Biochemist: A tyrosine sits in a loop of our target, a bacterial glycosyltransferase 2-like domain-containing protein, at the site facing a designed nanobody.

The target sequence is: MKIDIIIPVYNESLYIEAFLNDLLREKTSLNSIRKIIIVDDGSKDSTKDIIKNFKDNKIVLISYSVNQGKGYAMRIGLERAKKFQADGVIFIDGDGQHNPKHLAKLIKSLENNSLIFGFRKLTKNTPYFRRLGNIIIKYLFRTFFNIKRHDLLCGFMAIRSELFSKIVWESNDYGVEVEISAIVAKKRISFKEILIDTLYLDAKKGVSLIKAFFIFLKIPYWYFKYNENNQ

The starting nanobody is: QVQLVESGGGLVQAGGSLRLSCAASGFTSHYADIHWYRQAPGKEREWVAAINLYLGLTHYADSVKGRFTISRDNAKNTVYLQMNSLKPEDTAVYYCNVMIRSGGFGNPDYWGQGTQVTVSS

Predicted complex (target, then binder):
């Protein structure tokens, strides 16, 4: 199975070198990986130059001058993986949040599953009302789409090539993960969720709550959007 | 609701020093990156330096490396740019940018109004 990794990045000069070094140290997992497609989404810092300095033949850099958003960068990377005739892709954020050690889990799970989502564990330090908010969001999403997800916002996922034409999203910015889940629910696509760890979870404080609220408002929108497209 | 206020700009002679401040409000997570950019008249905005508020990691453009130092005071929600050995080509409006790293992908960024730095020869 020929798997490509897709890494969207924007202004990640602080993190990208250490992340790529850690990724390239996963030698066993890399035996299953053909290309590492890094999509530089119009970075204004030294991100592009840092990536260019890597001398690994698996690394493919796609860069353009104007930031278009994560969903756009993911589409660009996926189109390149299609040109490589990849049998599957793994999306990983290039911000150092996802430990590359989890690649082995995704690769193994992709052998028996066409779609895999990563999910993040709530920490012991997560306030009770934020945990309740997460429960409410999950129940609301289940009510609208009749699908159960542990984590609607995790960007760590794997997709086999037979699903490339079925999972087609329109979002250019954040929220693309929730849109993908809406598409998956509408088309009744089977999936598996795997637990991953992350390095920085305090984003669940005030700013995360505000973002979660806006995603909450988008759930009815995607419900109606994809019911129209089902005709 | 995210607000960034730059300050500390002014007129200085070549070889002098200035310290810029970026006071940030409207978010409570230290999980954010602060960037400094600058724009000279008639030129494209260029990146200068960055700091991660959580880990304190820093990165600099080659044109300012060794002369500028970015630092943070998380208690005051403020990032500083210490500019030493200033040259006339450092003359620009300096902008603070914050990229807030929240759950999921698609991290929004926000800009300040800018502060003028003028370096006379």
């Amino acid at each position: 199975m020929k798997i490509d990794i897709i890494i969207p990045v924007y202004n990640e000069s602080l993190y990208i070198e250490a992340f790529l070094n850690d990724l390239l140290r996963e030698k066993t997992s890399l035996n299953s990986i053909r290309k590492i497609i890094i999509v530089d989404d119009g970075s204004k810092d030294s991100t592009k130059d840092i990536i260019k300095n890597f001398k690994d033949n698996k690394i493919v850099l796609i860069s353009y001058s104007v930031n278009q958003g994560k969903g756009y960068a993911m589409r660009i990377g996926l189109e390149r993986a299609k040109k490589f005739q990849a049998d599957g892709v793994i999306f990983i954020d290039g911000d150092g949040q996802h430990n590359p050690k989890h690649l082995a889990k995704l690769i193994k799970s992709l052998e028996n599953n066409s779609l895999i989502f990563g999910f993040r564990k709530l920490t012991k330090n997560t306030p009770y009302f934020r945990r309740l908010g997460n429960i409410i969001i999950k129940y609301l999403f289940r009510t609208f789409f009749n699908i159960k997800r542990h984590d609607l916002l995790c960007g760590f996922m794997a997709i086999r090539s037979e699903l490339f034409s079925k999972i087609v999203w329109e979002s250019n910015d954040y929220g693309v993960e929730v849109e993908i889940s809406a598409i998956v629910a509408k088309k009744r696509i089977s999936f598996k969720e795997i637990l991953i760890d992350t390095l920085y979870l305090d984003a669940k404080k005030g700013v995360s709550l505000i973002k979660a609220f806006f995603i909450f408002l988008k759930i009815p929108y995607w419900y109606f959007k994809y019911n129209e497209n089902n005709q | 609701q995210v607000q960034l206020v730059e300050s500390g700009g002014g007129l200085v002679q070549a070889g002098g020093s200035l310290r810029l401040s970026c006071a940030a409000s409207g978010f409570t997570s230290h999980y954010a990156d602060i960037h400094w950019y600058r724009q000279a008249p008639g030129k494209e905005r260029e990146w200068v330096a960055a700091i991660n508020l959580y880990l304190g990691l820093t990165h600099y453009a080659d044109s300012v490396k060794g002369r500028f130092t970015i630092s943070r005071d998380n208690a005051k929600n403020t990032v500083y740019l210490q500019m030493n050995s200033l040259k006339p080509e450092d003359t620009a409006v300096y902008y603070c940018n914050v990229m807030i790293r929240s759950g999921g992908f698609g991290n929004p960024d926000y800009w300040g109004q800018g502060t003028q730095v003028t370096v006379s020869s």

How do they meet?

Structural biologist: Every structure and binding effect here is computed rather than measured. Numbering sequentially along each chain, that tyrosine is target Y15, and it hydrogen-bonds to binder D33 and N52. Binder R101 forms a salt bridge with target E12, while binder F105 rests against target P8 and K70. Each trial is compared with the parent sequence, the best design so far.

Biochemist: Is there any binding benefit from S29N+N52I?

Structural biologist: None, it's a predicted liability. S29 in CDR1 has no steady contact, but isoleucine at CDR2 position 52 lacks the amide that bonds to target Y15. That loss may matter, though the edits come together and the variant cannot be placed reliably.

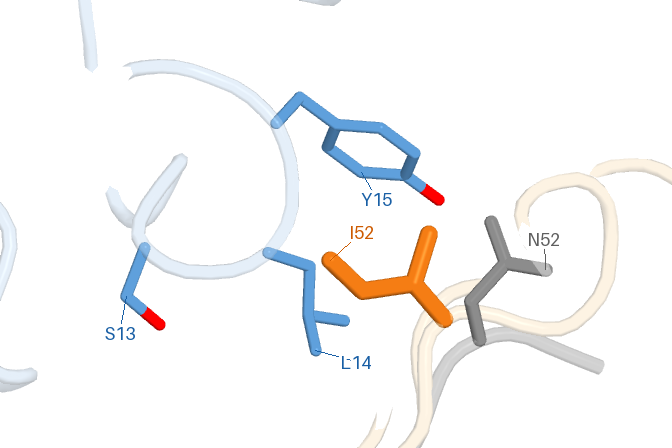
N52I overlaid on the parent's pose, with the old side chain gray, the new one orange, and target S13, L14 and Y15 blue. Here and below, any dashes link polar atoms that lie close in one sampled model; the text goes by what most predictions agree on, which may be fewer bonds.

Biochemist: Is P108E an improvement over the parent sequence?

Structural biologist: Yes, a predicted improvement, and it carries forward. The CDR3 proline has no stable partner, whereas glutamate lies against target K211, a complementary charge. Binder F105 also leaves target P8 and K70 for L153, V207 and I215. Removing proline may let the loop reach this hydrophobic patch.

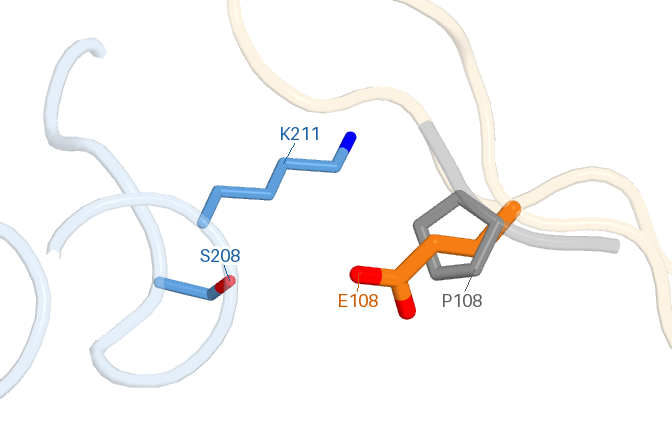
P108E near target S208 and K211, with the old binder laid onto the new pose.

Biochemist: How would Y31R+N52F change engagement with the target?

Structural biologist: It weakens predicted engagement greatly. In the parent, Y31 in CDR1 touches target A203, and binder N52 both packs and hydrogen-bonds with target Y15. The variant has no dependable pose. Losing the amide is again a suspect, but so is trading an aromatic ring for a charge.

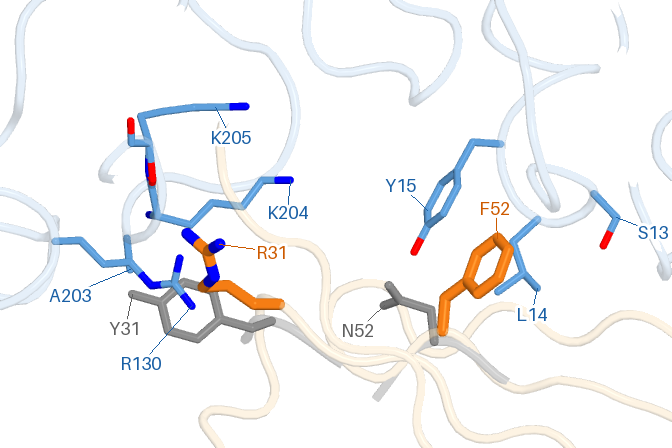
Y31R+N52F overlaid on the parent's pose, with target Y15, R130 and A203.

Biochemist: What's your verdict on G106D: a help, a hindrance or neither?

Structural biologist: A hindrance, as modelled. This CDR3 position trades a backbone hydrogen bond to target K211 for a salt bridge with it. However, the pose shifts, and binder F105 abandons the hydrophobic patch for target K70. The charge pair apparently cannot repay that loss.

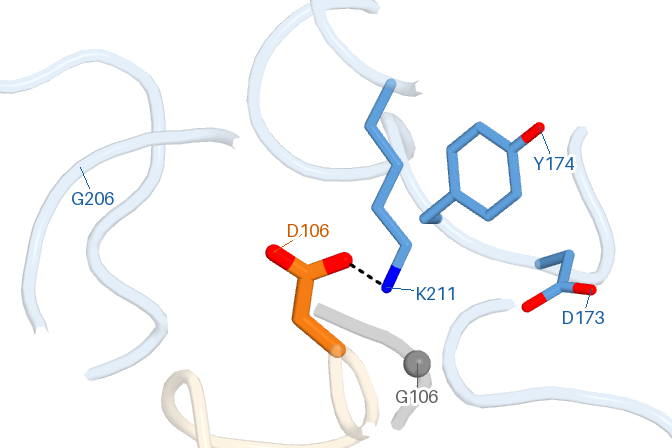
G106D with target D173, Y174, G206 and K211.

Biochemist: Is H30S+L55K an upgrade?

Structural biologist: Yes, a computed upgrade, and both edits join the parent sequence. CDR1 position 30 has no steady contact either way, and CDR2 position 55 gives up packing against target Y200. Binder Y54 gains target L201, while binder G106 loses its bond to target K211. These mixed changes don't clearly explain the gain.

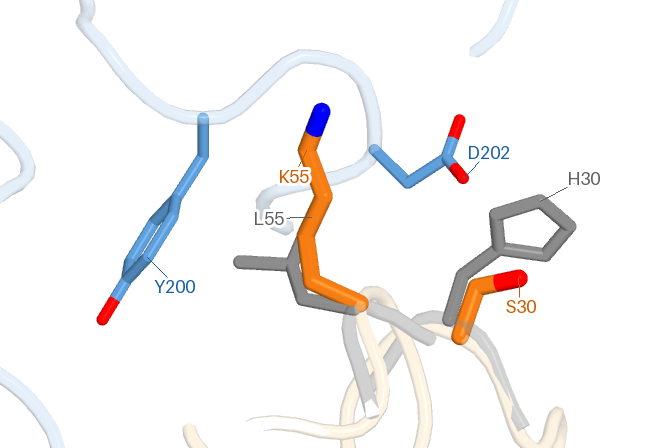
H30S+L55K with target Y200 and D202.

Biochemist: Is G104R likely to hurt the interaction?

Structural biologist: Yes, it's expected to hurt. The CDR3 glycine bonds backbone to backbone with target G175. Arginine instead contacts target L153 and bonds to the backbone of target K205, but brings its positive charge near target R120. Bulk and repulsion could both contribute.

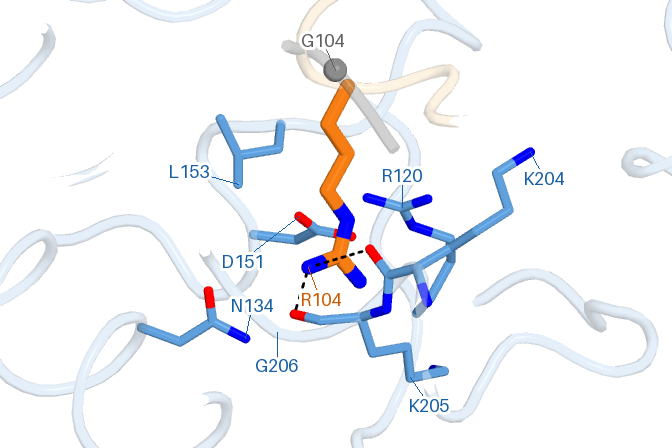
G104R with target R120, L153 and K205.

Biochemist: Does L57I+G104L bring any benefit?

Structural biologist: None, it's a modelled liability. CDR2 position 57 goes from packing against target Y15 to grazing target L14. Binder L104 meets target L153 and V207 but lacks the G175 bond. Position 104 may prefer to stay small, although L57I could share the blame.

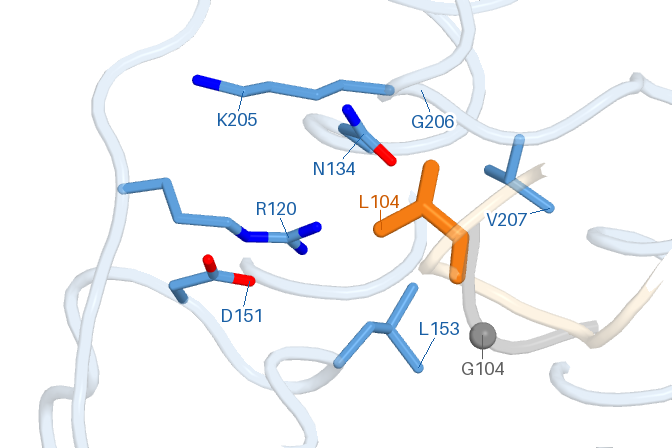
G104L with target R120, L153 and V207.

Biochemist: Is F105W+E108Y an improvement?

Structural biologist: No, it's a predicted step backward. Tryptophan keeps most of phenylalanine's partners, including target I137, and tyrosine lies against target S208 and K211. Yet the negative charge beside K211 disappears, as does binder G104's backbone bond. Neither edit can be singled out.

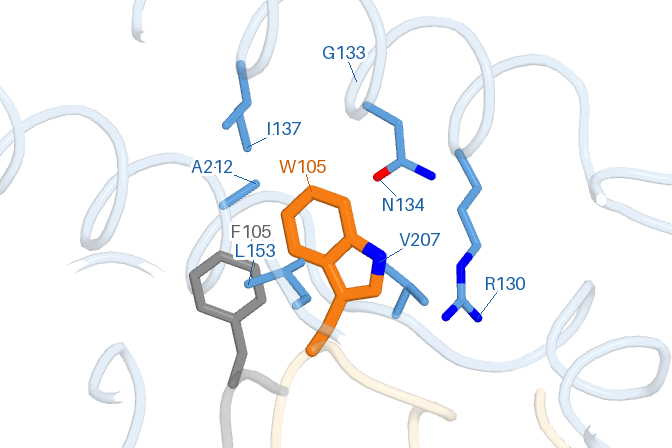
F105W with target I137, L153, V207 and A212.

Biochemist: What does H59Q+S102G do to engagement?

Structural biologist: It strengthens computed engagement, so both edits stay. H59 in CDR2 packs against target S13 and I50 and bonds to S46, whereas glutamine only brushes them. CDR3 position 102 makes marginal contact before and after. The contacts don't explain the gain. Binder G104 even loses its bond to target G175, so that bond looks dispensable.

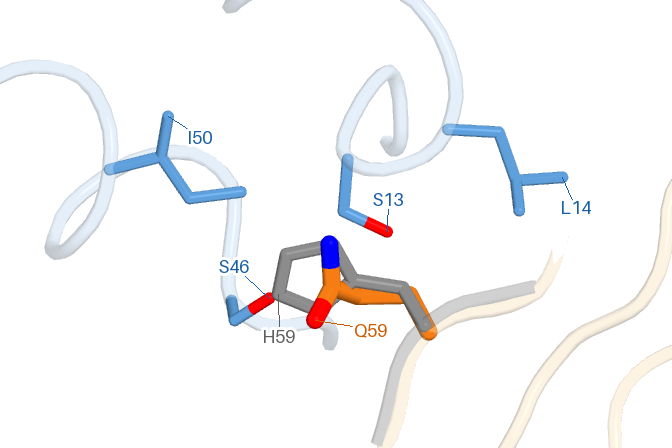
H59Q with target S13, L14, S46 and I50.

Biochemist: Is I51E+G106M a help or a hindrance?

Structural biologist: A large hindrance in the prediction. Methionine reaches target Y174, V207 and K211, but the pose shifts, separating binder Y37, M99 and F105 from target K44, Y10 and I137, respectively. CDR2 position 51 hardly meets the target either way. It usually points into a nanobody's core, where a charge could be disruptive.

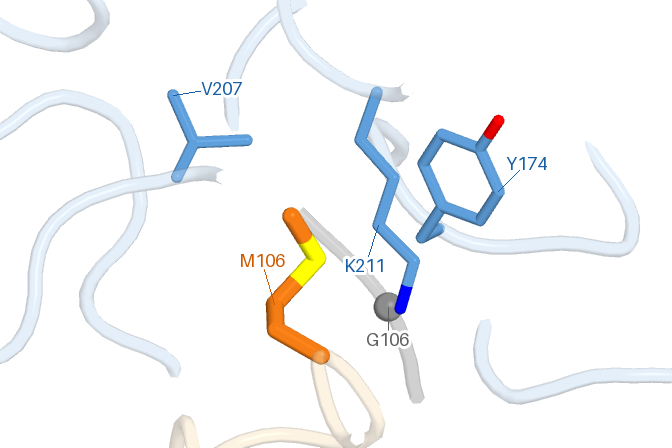
G106M with target Y174, V207 and K211.

Biochemist: Is Y31L+D33N an upgrade over the parent sequence?

Structural biologist: No, it's a steep predicted downgrade. Binder Y31 rests on target L201, while leucine finds no lasting partner. At CDR1 position 33, asparagine keeps aspartate's contacts with target L14 and Y15, hydrogen bond included. The cost may lie in the lost ring, the lost charge or both.

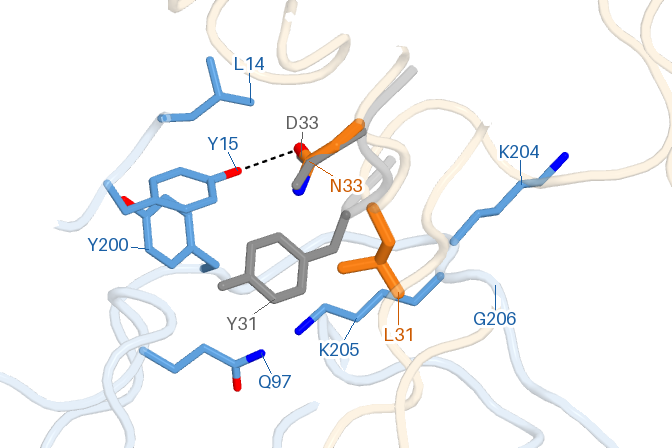
Y31L+D33N with target L14, Y15 and Y200.

Biochemist: Would H35Y+F105Y hurt the interaction?

Structural biologist: Yes, it's predicted to. Y35 in CDR1 gains a bond to the backbone of target N11, but the pose shifts. Binder Y105 sits by target P8, V9, Y10 and K70, bonding to D41, and binder E108 loses target S208. The added hydroxyl may suit the hydrophobic patch poorly, or the larger Y35 may drive the move.

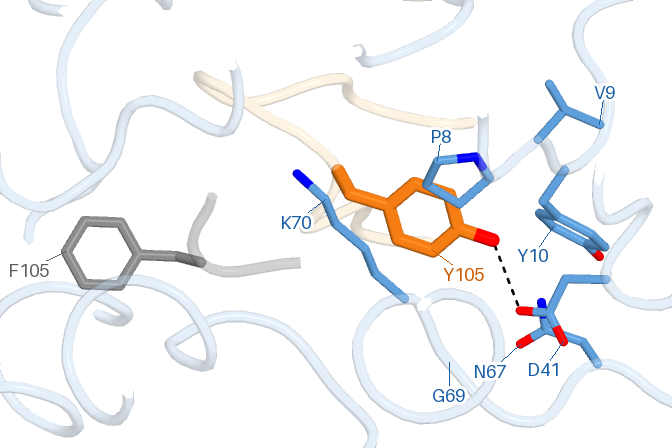
F105Y near target P8, Y10, D41 and K70, with the old binder laid onto the new pose.

Biochemist: Any benefit from G102W+F105L?

Structural biologist: No predicted benefit and no harm, so the parent sequence stands. Tryptophan adds packing along target G206, V207, S208 and K211. Leucine keeps target L153 and I215 but loses I137, V207 and A212, and binder E108 lets go of target S208. Gains and losses plausibly cancel.

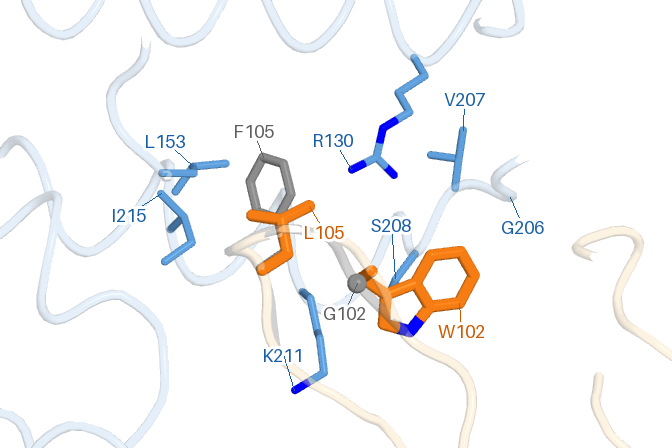
G102W+F105L with target R130, L153, V207, K211 and I215.

Biochemist: Does N52P improve on the parent sequence?

Structural biologist: No, it's a long step backward in predicted binding, with no reliable pose. Proline cannot reproduce asparagine's hydrogen bond to target Y15, and it constrains the backbone. This lone edit shows that position 52 matters, though loop distortion could add to the lost bond.

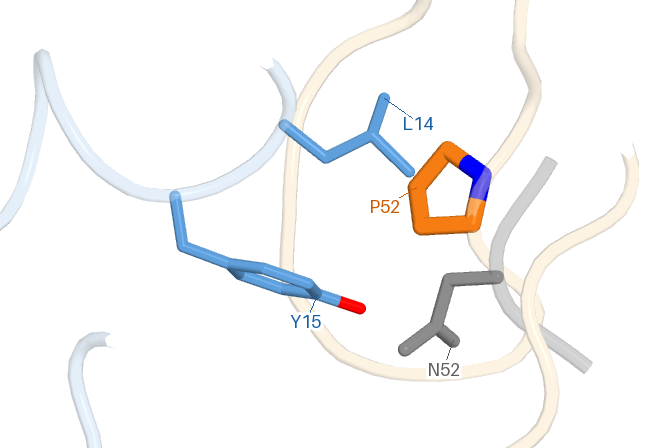
N52P with target L14 and Y15.

Biochemist: How would A50G+K55D change engagement?

Structural biologist: It weakens modelled engagement sharply. In CDR2, glycine removes the methyl group resting on target L14, while aspartate makes closer contact with target Y200 than lysine does. The pose shifts, and binder W47, M99 and F105 lose target K44, Y10 and I137, respectively. Either the missing methyl or the reversed charge could be responsible.

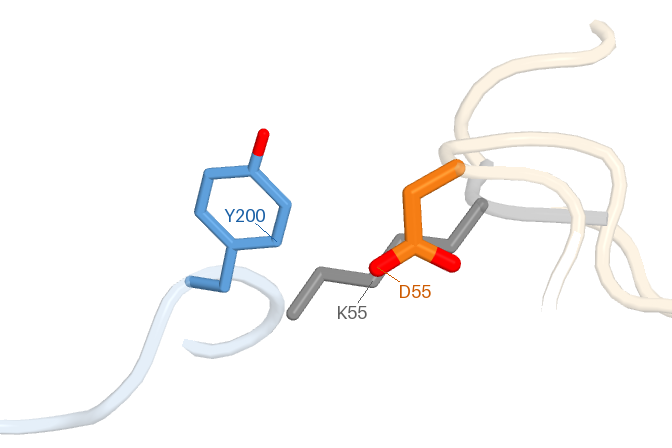
K55D with target Y200.

Biochemist: Which design is best overall?

Structural biologist: The one carrying H30S+L55K+H59Q+S102G+P108E. Its predicted binding is far better than the starting design's, with moderate confidence in the interface.

Its sequence is: QVQLVESGGGLVQAGGSLRLSCAASGFTSSYADIHWYRQAPGKEREWVAAINLYKGLTQYADSVKGRFTISRDNAKNTVYLQMNSLKPEDTAVYYCNVMIRGGGFGNEDYWGQGTQVTVSS

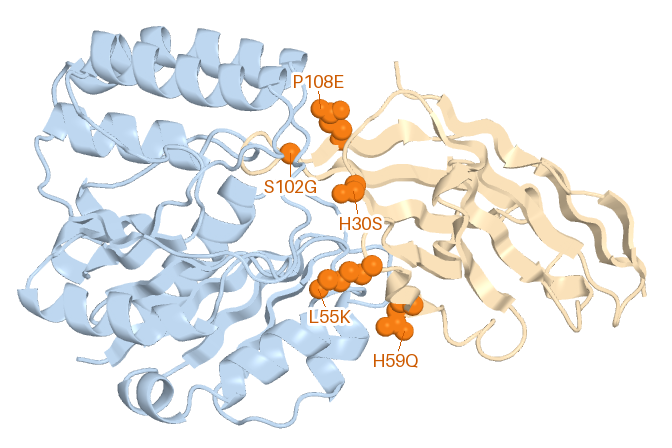
The final complex, with the target pale blue, the binder pale orange and side chains that differ from the start as orange spheres.

Biochemist: So what does this target want from a binder?

Structural biologist: The predictions favor two anchors. Around target L14 and Y15, they favor the binder's small A50, hydrogen-bonding D33 and N52, and hydrophobic L57, with N52 the most directly supported. Nearby, binder R101 pairs with target E12, and the framework aromatics Y37 and W47 cover target K44 to S46.

At the other anchor, they favor a nonpolar side chain at binder 105, with phenylalanine spanning target I137, L153, V207, A212 and I215, and glutamate at binder 108 beside target S208 and K211. The rings of binder Y31 and Y54 add packing against target L201.

They disfavor replacing N52 or the glycines at binder 104 and 106. On the weaker evidence of paired edits, they also disfavor changing binder Y31, D33, A50 or I51. Above all, a new salt bridge or hydrogen bond brings no predicted gain in these trials when the pose shifts and binder position 105 loses part or all of its hydrophobic seat.